# Substitutions in a nanobody against a DUF7661 domain-containing protein

The target is a DUF7661 domain-containing protein from Gammaproteobacteria.

Target sequence: MWLKFDVFGTPMSVLRQNGEWLLFRDSGTGLRARVYEVVIPAELSDKDLASYLADIFHENATAHHANVTRSNKS

Starting nanobody (VHH), numbered sequentially along the chain: EVQLVESGGGLVQPGGSLRLSCAASGFLSSFAFTAWYRQAPGKGRELVAGILRGGSTNYADSVKGRFTISRDNAKNTLYLQMNSLRPEDTAVYYCAAFSGYRSYSGTPYHWGQGTLVTVSS

The predicted pose of the binder on its target:
Amino acid sequence: MWLKFDVFGTPMSVLRQNGEWLLFRDSGTGLRARVYEVVIPAELSDKDLASYLADIFHENATAHHANVTRSNKS
Amino acid sequence: EVQLVESGGGLVQPGGSLRLSCAASGFLSSFAFTAWYRQAPGKGRELVAGILRGGSTNYADSVKGRFTISRDNAKNTLYLQMNSLRPEDTAVYYCAAFSGYRSYSGTPYHWGQGTLVTVSS
Repeated sequence: MWLKFDVFGTPMSVLRQNGEWLLFRDSGTGLRARVYEVVIPAELSDKDLASYLADIFHENATAHHANVTRSNKS
Repeated sequence: EVQLVESGGGLVQPGGSLRLSCAASGFLSSFAFTAWYRQAPGKGRELVAGILRGGSTNYADSVKGRFTISRDNAKNTLYLQMNSLRPEDTAVYYCAAFSGYRSYSGTPYHWGQGTLVTVSS
């Protein structure tokens, strides 16, 4: 199941697979590119993901895109 | 290279309190996530409490309201205040630090060696 986020204006998705959280950058066409360099701790719950992504990508914040938000639906 | 050393474990009666400390050789503020985990005999390791670089905290449901995680960046130390201890809190407690980025070795986790907490009459 894909969890979707708006990370300071960048669409990203997170997938739970084999006990790990996998991070992807979404395109407008539905294709996803794996973001290998960022690792999400396996022990975080899904409710912690937005806060984690906000911390990891904090330097991407702008006045227009100041937040990380989560879609509750795929 | 980061080294984490836990202290403060011991034997305590139910209802008692302990404060665990984790001294780090590197700056704790350089890690995206720092946390306490525990492992009871015959069980898997579980998250007890964590704190993100920005200060946001999370707790396992079983310890919420009884345990408090905190970080002292000046002393480069992570703490776990454990109150109202119960026999089911008996475990080896581990300090962990997590960079958030894949290293050359492929894992970003740094672990201490653990400190034993025993809650028993």

Every structure and effect reported here is a computed prediction, not a measurement.

## CDR1 and CDR3

Trial 1 combines F33I in CDR1 with R102H in CDR3, and the binder's predicted hold on the target loosens. Neither design can be placed reliably on the target, so contacts offer no explanation. The starting sequence remains the template.

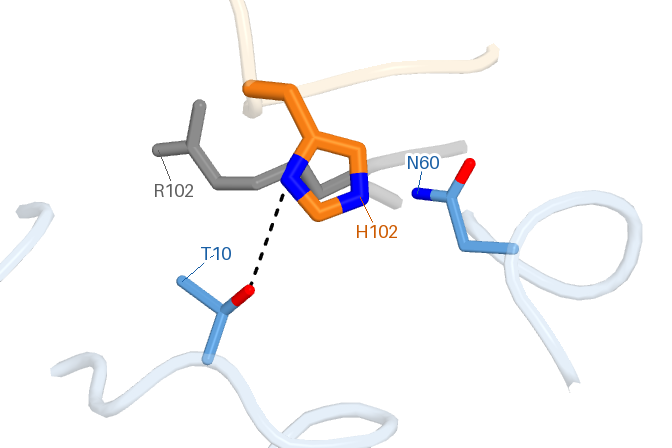
R102H near target T10 and N60, with the old binder laid onto the new pose (old side chain gray, new orange, target residues blue). In every panel, a dashed line is a polar contact in that particular model; the text goes by what most predictions agree on, which may be fewer bonds.

Trial 2, A32P in CDR1, gives better predicted binding. The binder now adopts a defined pose, with P32 against the target's helical residues Y52 and I56. Proline may both stiffen the loop and supply a compact nonpolar surface for this patch. The variant becomes the template.

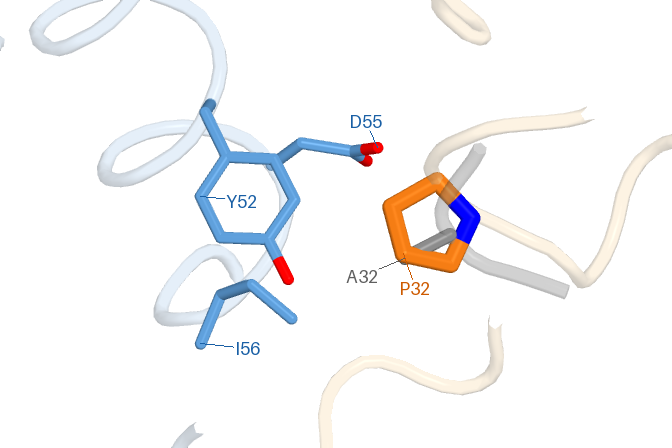
A32P with target Y52, D55 and I56.

With P32G and R102L in place in trial 3, predicted binding falls sharply. In the template, R102 hydrogen-bonds to the target backbone at Y36 and E37 and lies against V39, despite the nearby positive charge of target R34. The variant has no reliable pose. Glycine removes the proline ring and leucine a long polar side chain, but their effects cannot be separated.

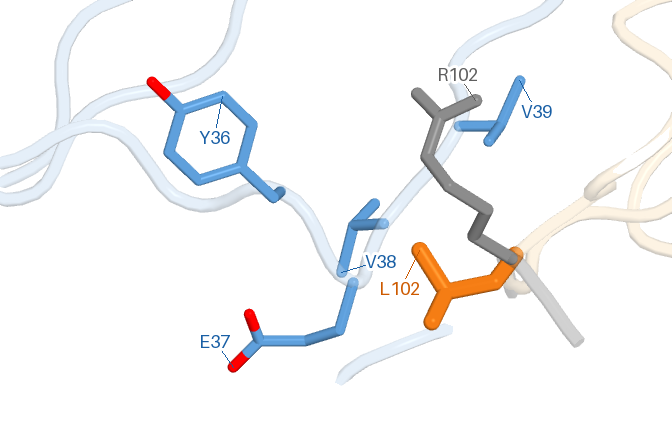
R102L with target Y36, E37, V38 and V39.

## CDR2 and the target's helical aspartates

Trial 4 introduces R53N and S56H, leaving the predicted hold about the same. N53 replaces a salt bridge to target D55 with a hydrogen bond. H56 loses serine's hydrogen bond to target D48 and only grazes K47, D48 and S51, while binder P32 gains contact with target D55. Neither lost bond appears essential, and the template is unchanged.

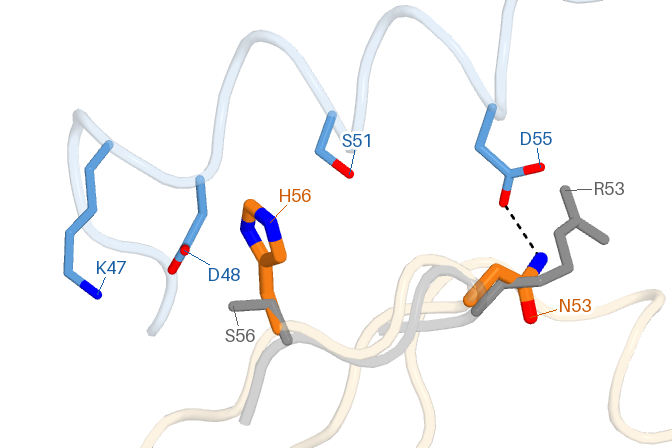
R53N and S56H with target K47, D48, S51 and D55.

## CDR3 and its neighboring loops

Trial 5, Y101V in CDR3, gives worse predicted binding. Y101 rests on target V38 and I56 and hydrogen-bonds to the I56 backbone. Valine is shorter and has no polar group, which may explain why the pose becomes uncertain.

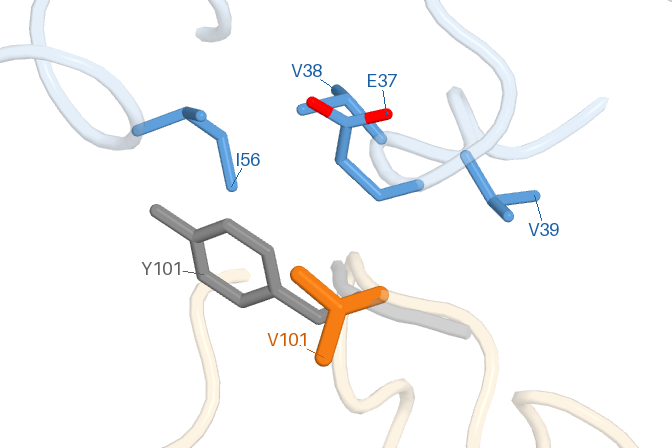
Y101V with target E37, V38, V39 and I56.

With P32A, N58Y, F98H and S99D in trial 6, predicted binding falls. In the template, N58 in CDR2 hydrogen-bonds to target D48, F98 covers target V39, I40 and P41, and S99 brushes target I56. The variant has no dependable placement. Undoing the helpful proline is a plausible cause, although any of the four could contribute.

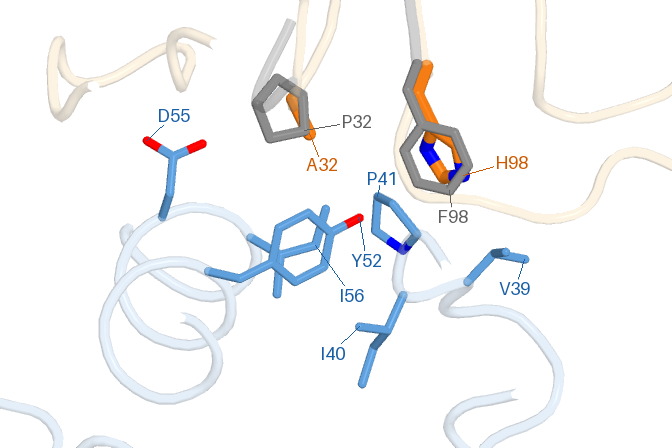
F98H and P32A with target V39, I40, P41, Y52, D55 and I56.

Trial 7 makes R53K, F98I, S99W and G100I, and the predicted hold is much looser. Lysine preserves the charge facing target D55, but CDR3 loses the F98 ring and gains bulk at 99 and 100, and the pose is unresolved. G100 forms a main-chain hydrogen bond with target V39, a close approach that a branched side chain might obstruct.

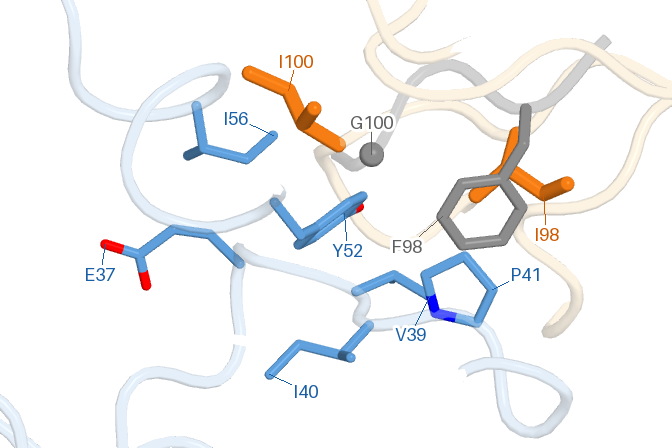
G100I and F98I with target E37, V39, I40, P41, Y52 and I56.

## Around the target loop from Y36 to L44

Trial 8, F33Y in CDR1, yields better predicted binding. The ring stays against target P41 and L44 and adds packing and a hydrogen bond with E43, as tyrosine's hydroxyl allows. This apparently outweighs two losses: framework Y37 no longer packs against target E43, and binder N58 gives up its bond to target D48. Y33 joins the template.

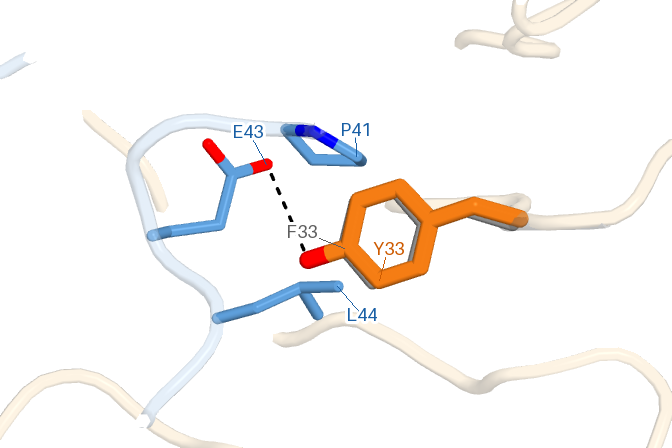
F33Y with target P41, E43 and L44.

With S99D alone in trial 9, predicted binding falls. Both residues make only marginal contact with target I56, so the contacts do not explain the result. An added negative charge may be unwelcome near this acidic surface.

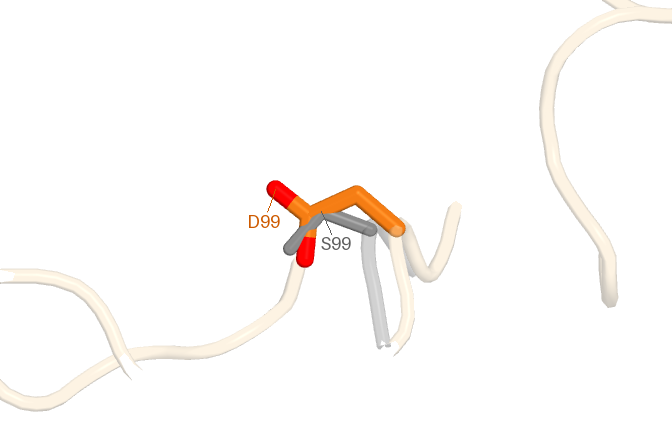
S99D, with no target residue close enough to be drawn.

Trial 10 pairs G100D with Y109S in CDR3, and the modelled hold is far looser. Y109 only skims target P41 and E43, whereas G100 pairs with the target backbone at V39. The variant cannot be positioned with confidence. Crowding or charge at 100 seems the likelier cause, though neither substitution is isolated.

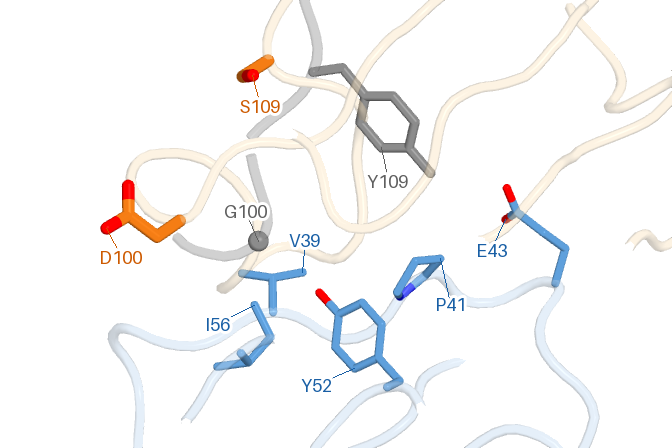
G100D and Y109S, laid onto the earlier design's pose, with target V39, P41, E43, Y52 and I56.

Trial 11, F98H with P108A in CDR3, gives better predicted binding. H98 retains target V39 and P41 but loses I40, and A108 sits against V39 as proline did. No new contact accounts for the gain, and neither substitution can be credited alone. Both enter the template.

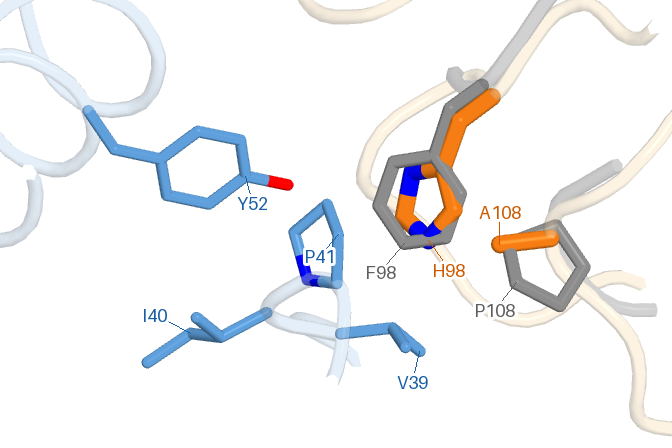
F98H and P108A with target V39, I40, P41 and Y52.

With Y33R, R53Y, R102G and Y109F in trial 12, predicted binding drops steeply. The substitutions remove the ring on target P41 and L44, the salt bridge to D55, and the arginine lying along Y36, E37 and V39. They also remove the hydroxyl of binder Y109, which in this template hydrogen-bonds to target E43. No clear pose remains, perhaps because several supports go at once.

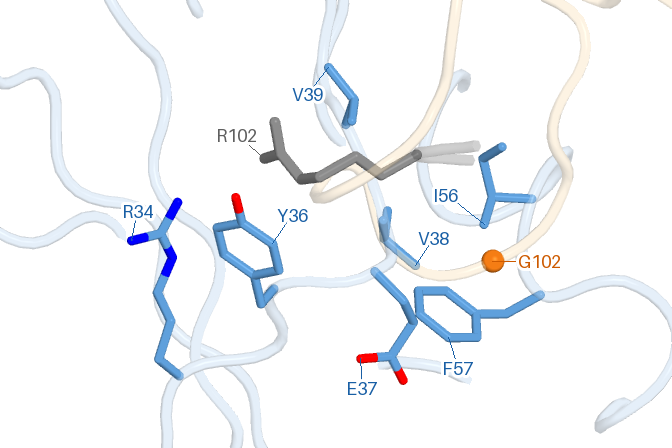
R102G, laid onto the earlier design's pose, with target R34, Y36, E37, V38, V39, I56 and F57.

Trial 13 introduces N58L, Y101R, S103G and Y109A, and the predicted hold tightens. L58 settles against target E43 and L44, where asparagine only grazed E43. R101 loses target V38 but keeps the packing and backbone hydrogen bond at I56, suggesting that it has the reach and donor group that valine lacked.

Position 103 makes no consistent contact before or after, and A109 gives up the bond to target E43. Elsewhere, binder P32 gains target D55 and binder R102 is no longer close to target R34, while binder S56 loses its bond to target D48 and binder H98 leaves target V39. Individual contributions are unresolved, and all four substitutions are carried forward.

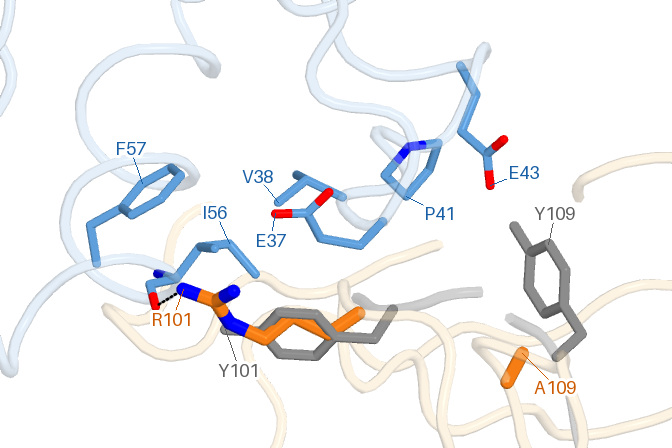
Y101R and Y109A with target E37, V38, P41, E43, I56 and F57.

## CDR2 and the adjoining CDR3 contacts

Trial 14, combining R53N, S56W, G100V and R101W, gives much worse predicted binding. The pose becomes uncertain. R53N was tolerated in trial 4, so suspicion falls on the bulky replacements: at 56 beside target D48, at 100 against the V39 backbone, and at 101, where arginine bonds to target I56.

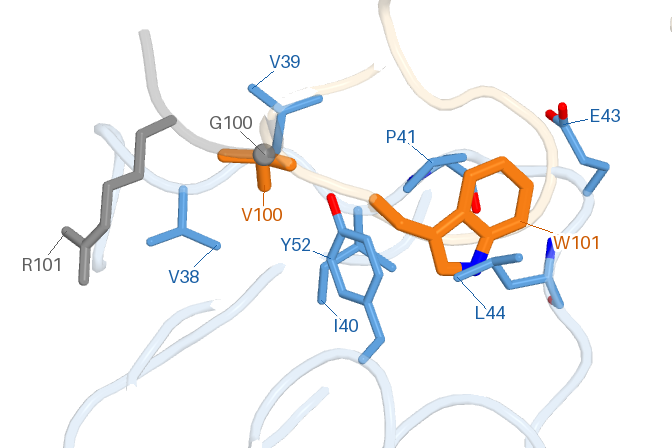
R101W and G100V, laid onto the earlier design's pose, with target V38, V39, I40, P41, E43, L44 and Y52.

With R53H in trial 15, predicted binding stays roughly level. Histidine remains against target D55 and exchanges the salt bridge for a hydrogen bond, as asparagine did. A polar partner therefore seems sufficient here. The template keeps R53.

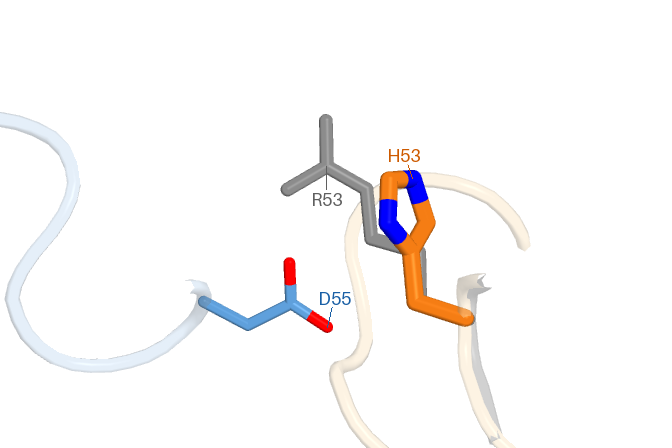
R53H with target D55.

Trial 16 makes L58W, and the predicted hold is much looser. Tryptophan contacts target E43 and bonds to its backbone but loses L44. Binder Y33 also loses target L44, and framework Y37 loses a hydrogen bond to target E43. The large ring probably disturbs its neighbors more than the new bond can offset.

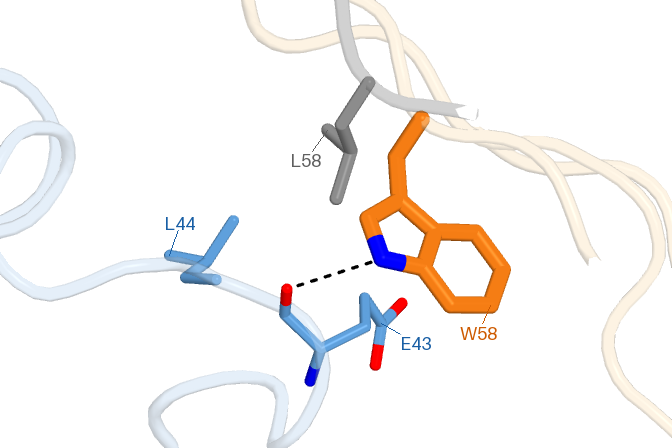
L58W with target E43 and L44.

Trial 17, with R53F, S56N, L58N and S99F, gives worse predicted binding. F53 touches target D55 without a polar bond, and N58 trades leucine's packing on target E43 and L44 for a bond to the E43 backbone. Positions 56 and 99 remain peripheral. The losses at 53 and 58 are plausible causes, and the template stands.

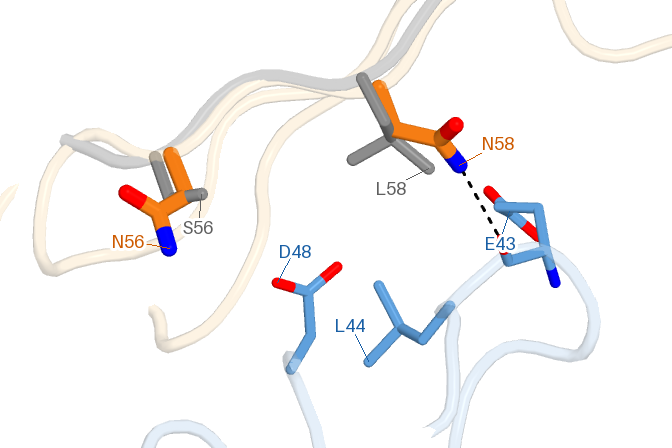
L58N and S56N with target E43, L44 and D48.

## The complete interface

The best design comes from trial 13 and carries A32P, F33Y, N58L, F98H, Y101R, S103G, P108A and Y109A. Its predicted binding is far better than that of the start, and its interface is modelled with moderate confidence.

Final sequence: EVQLVESGGGLVQPGGSLRLSCAASGFLSSFPYTAWYRQAPGKGRELVAGILRGGSTLYADSVKGRFTISRDNAKNTLYLQMNSLRPEDTAVYYCAAHSGRRGYSGTAAHWGQGTLVTVSS

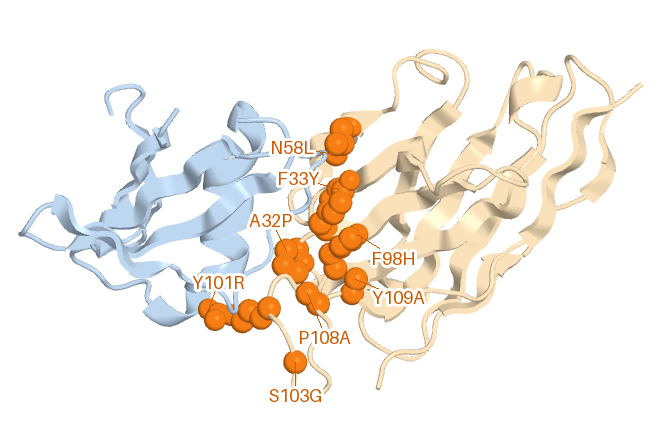
The final complex, with the target pale blue, the binder pale orange and side chains that differ from the start as orange spheres.

The predictions most directly favor two CDR1 residues: proline at 32 against target Y52 and I56, and tyrosine at 33 covering target P41 and L44 while bonding to E43. Nearby, they favor a medium-sized nonpolar residue such as leucine at 58. Binder Y37 and L47 also meet target E43, and binder L52 meets target L44 and D48, although these three are untested.

In CDR3, the favored arrangement keeps glycine at 100 for backbone pairing with target V39, a long hydrogen-bond donor such as arginine or tyrosine at 101 for target I56, and arginine at 102 along target Y36 and E37. Binder H98 and A108 rest on target P41 and V39, respectively. Support for 98, 100, 102 and 108 comes only from combined substitutions. At 53 in CDR2, arginine, histidine and asparagine all appear to suit target D55.

The predictions disfavor tryptophan at 58, aspartate at 99 and valine at 101, along with every tested combination that replaces G100 or R102.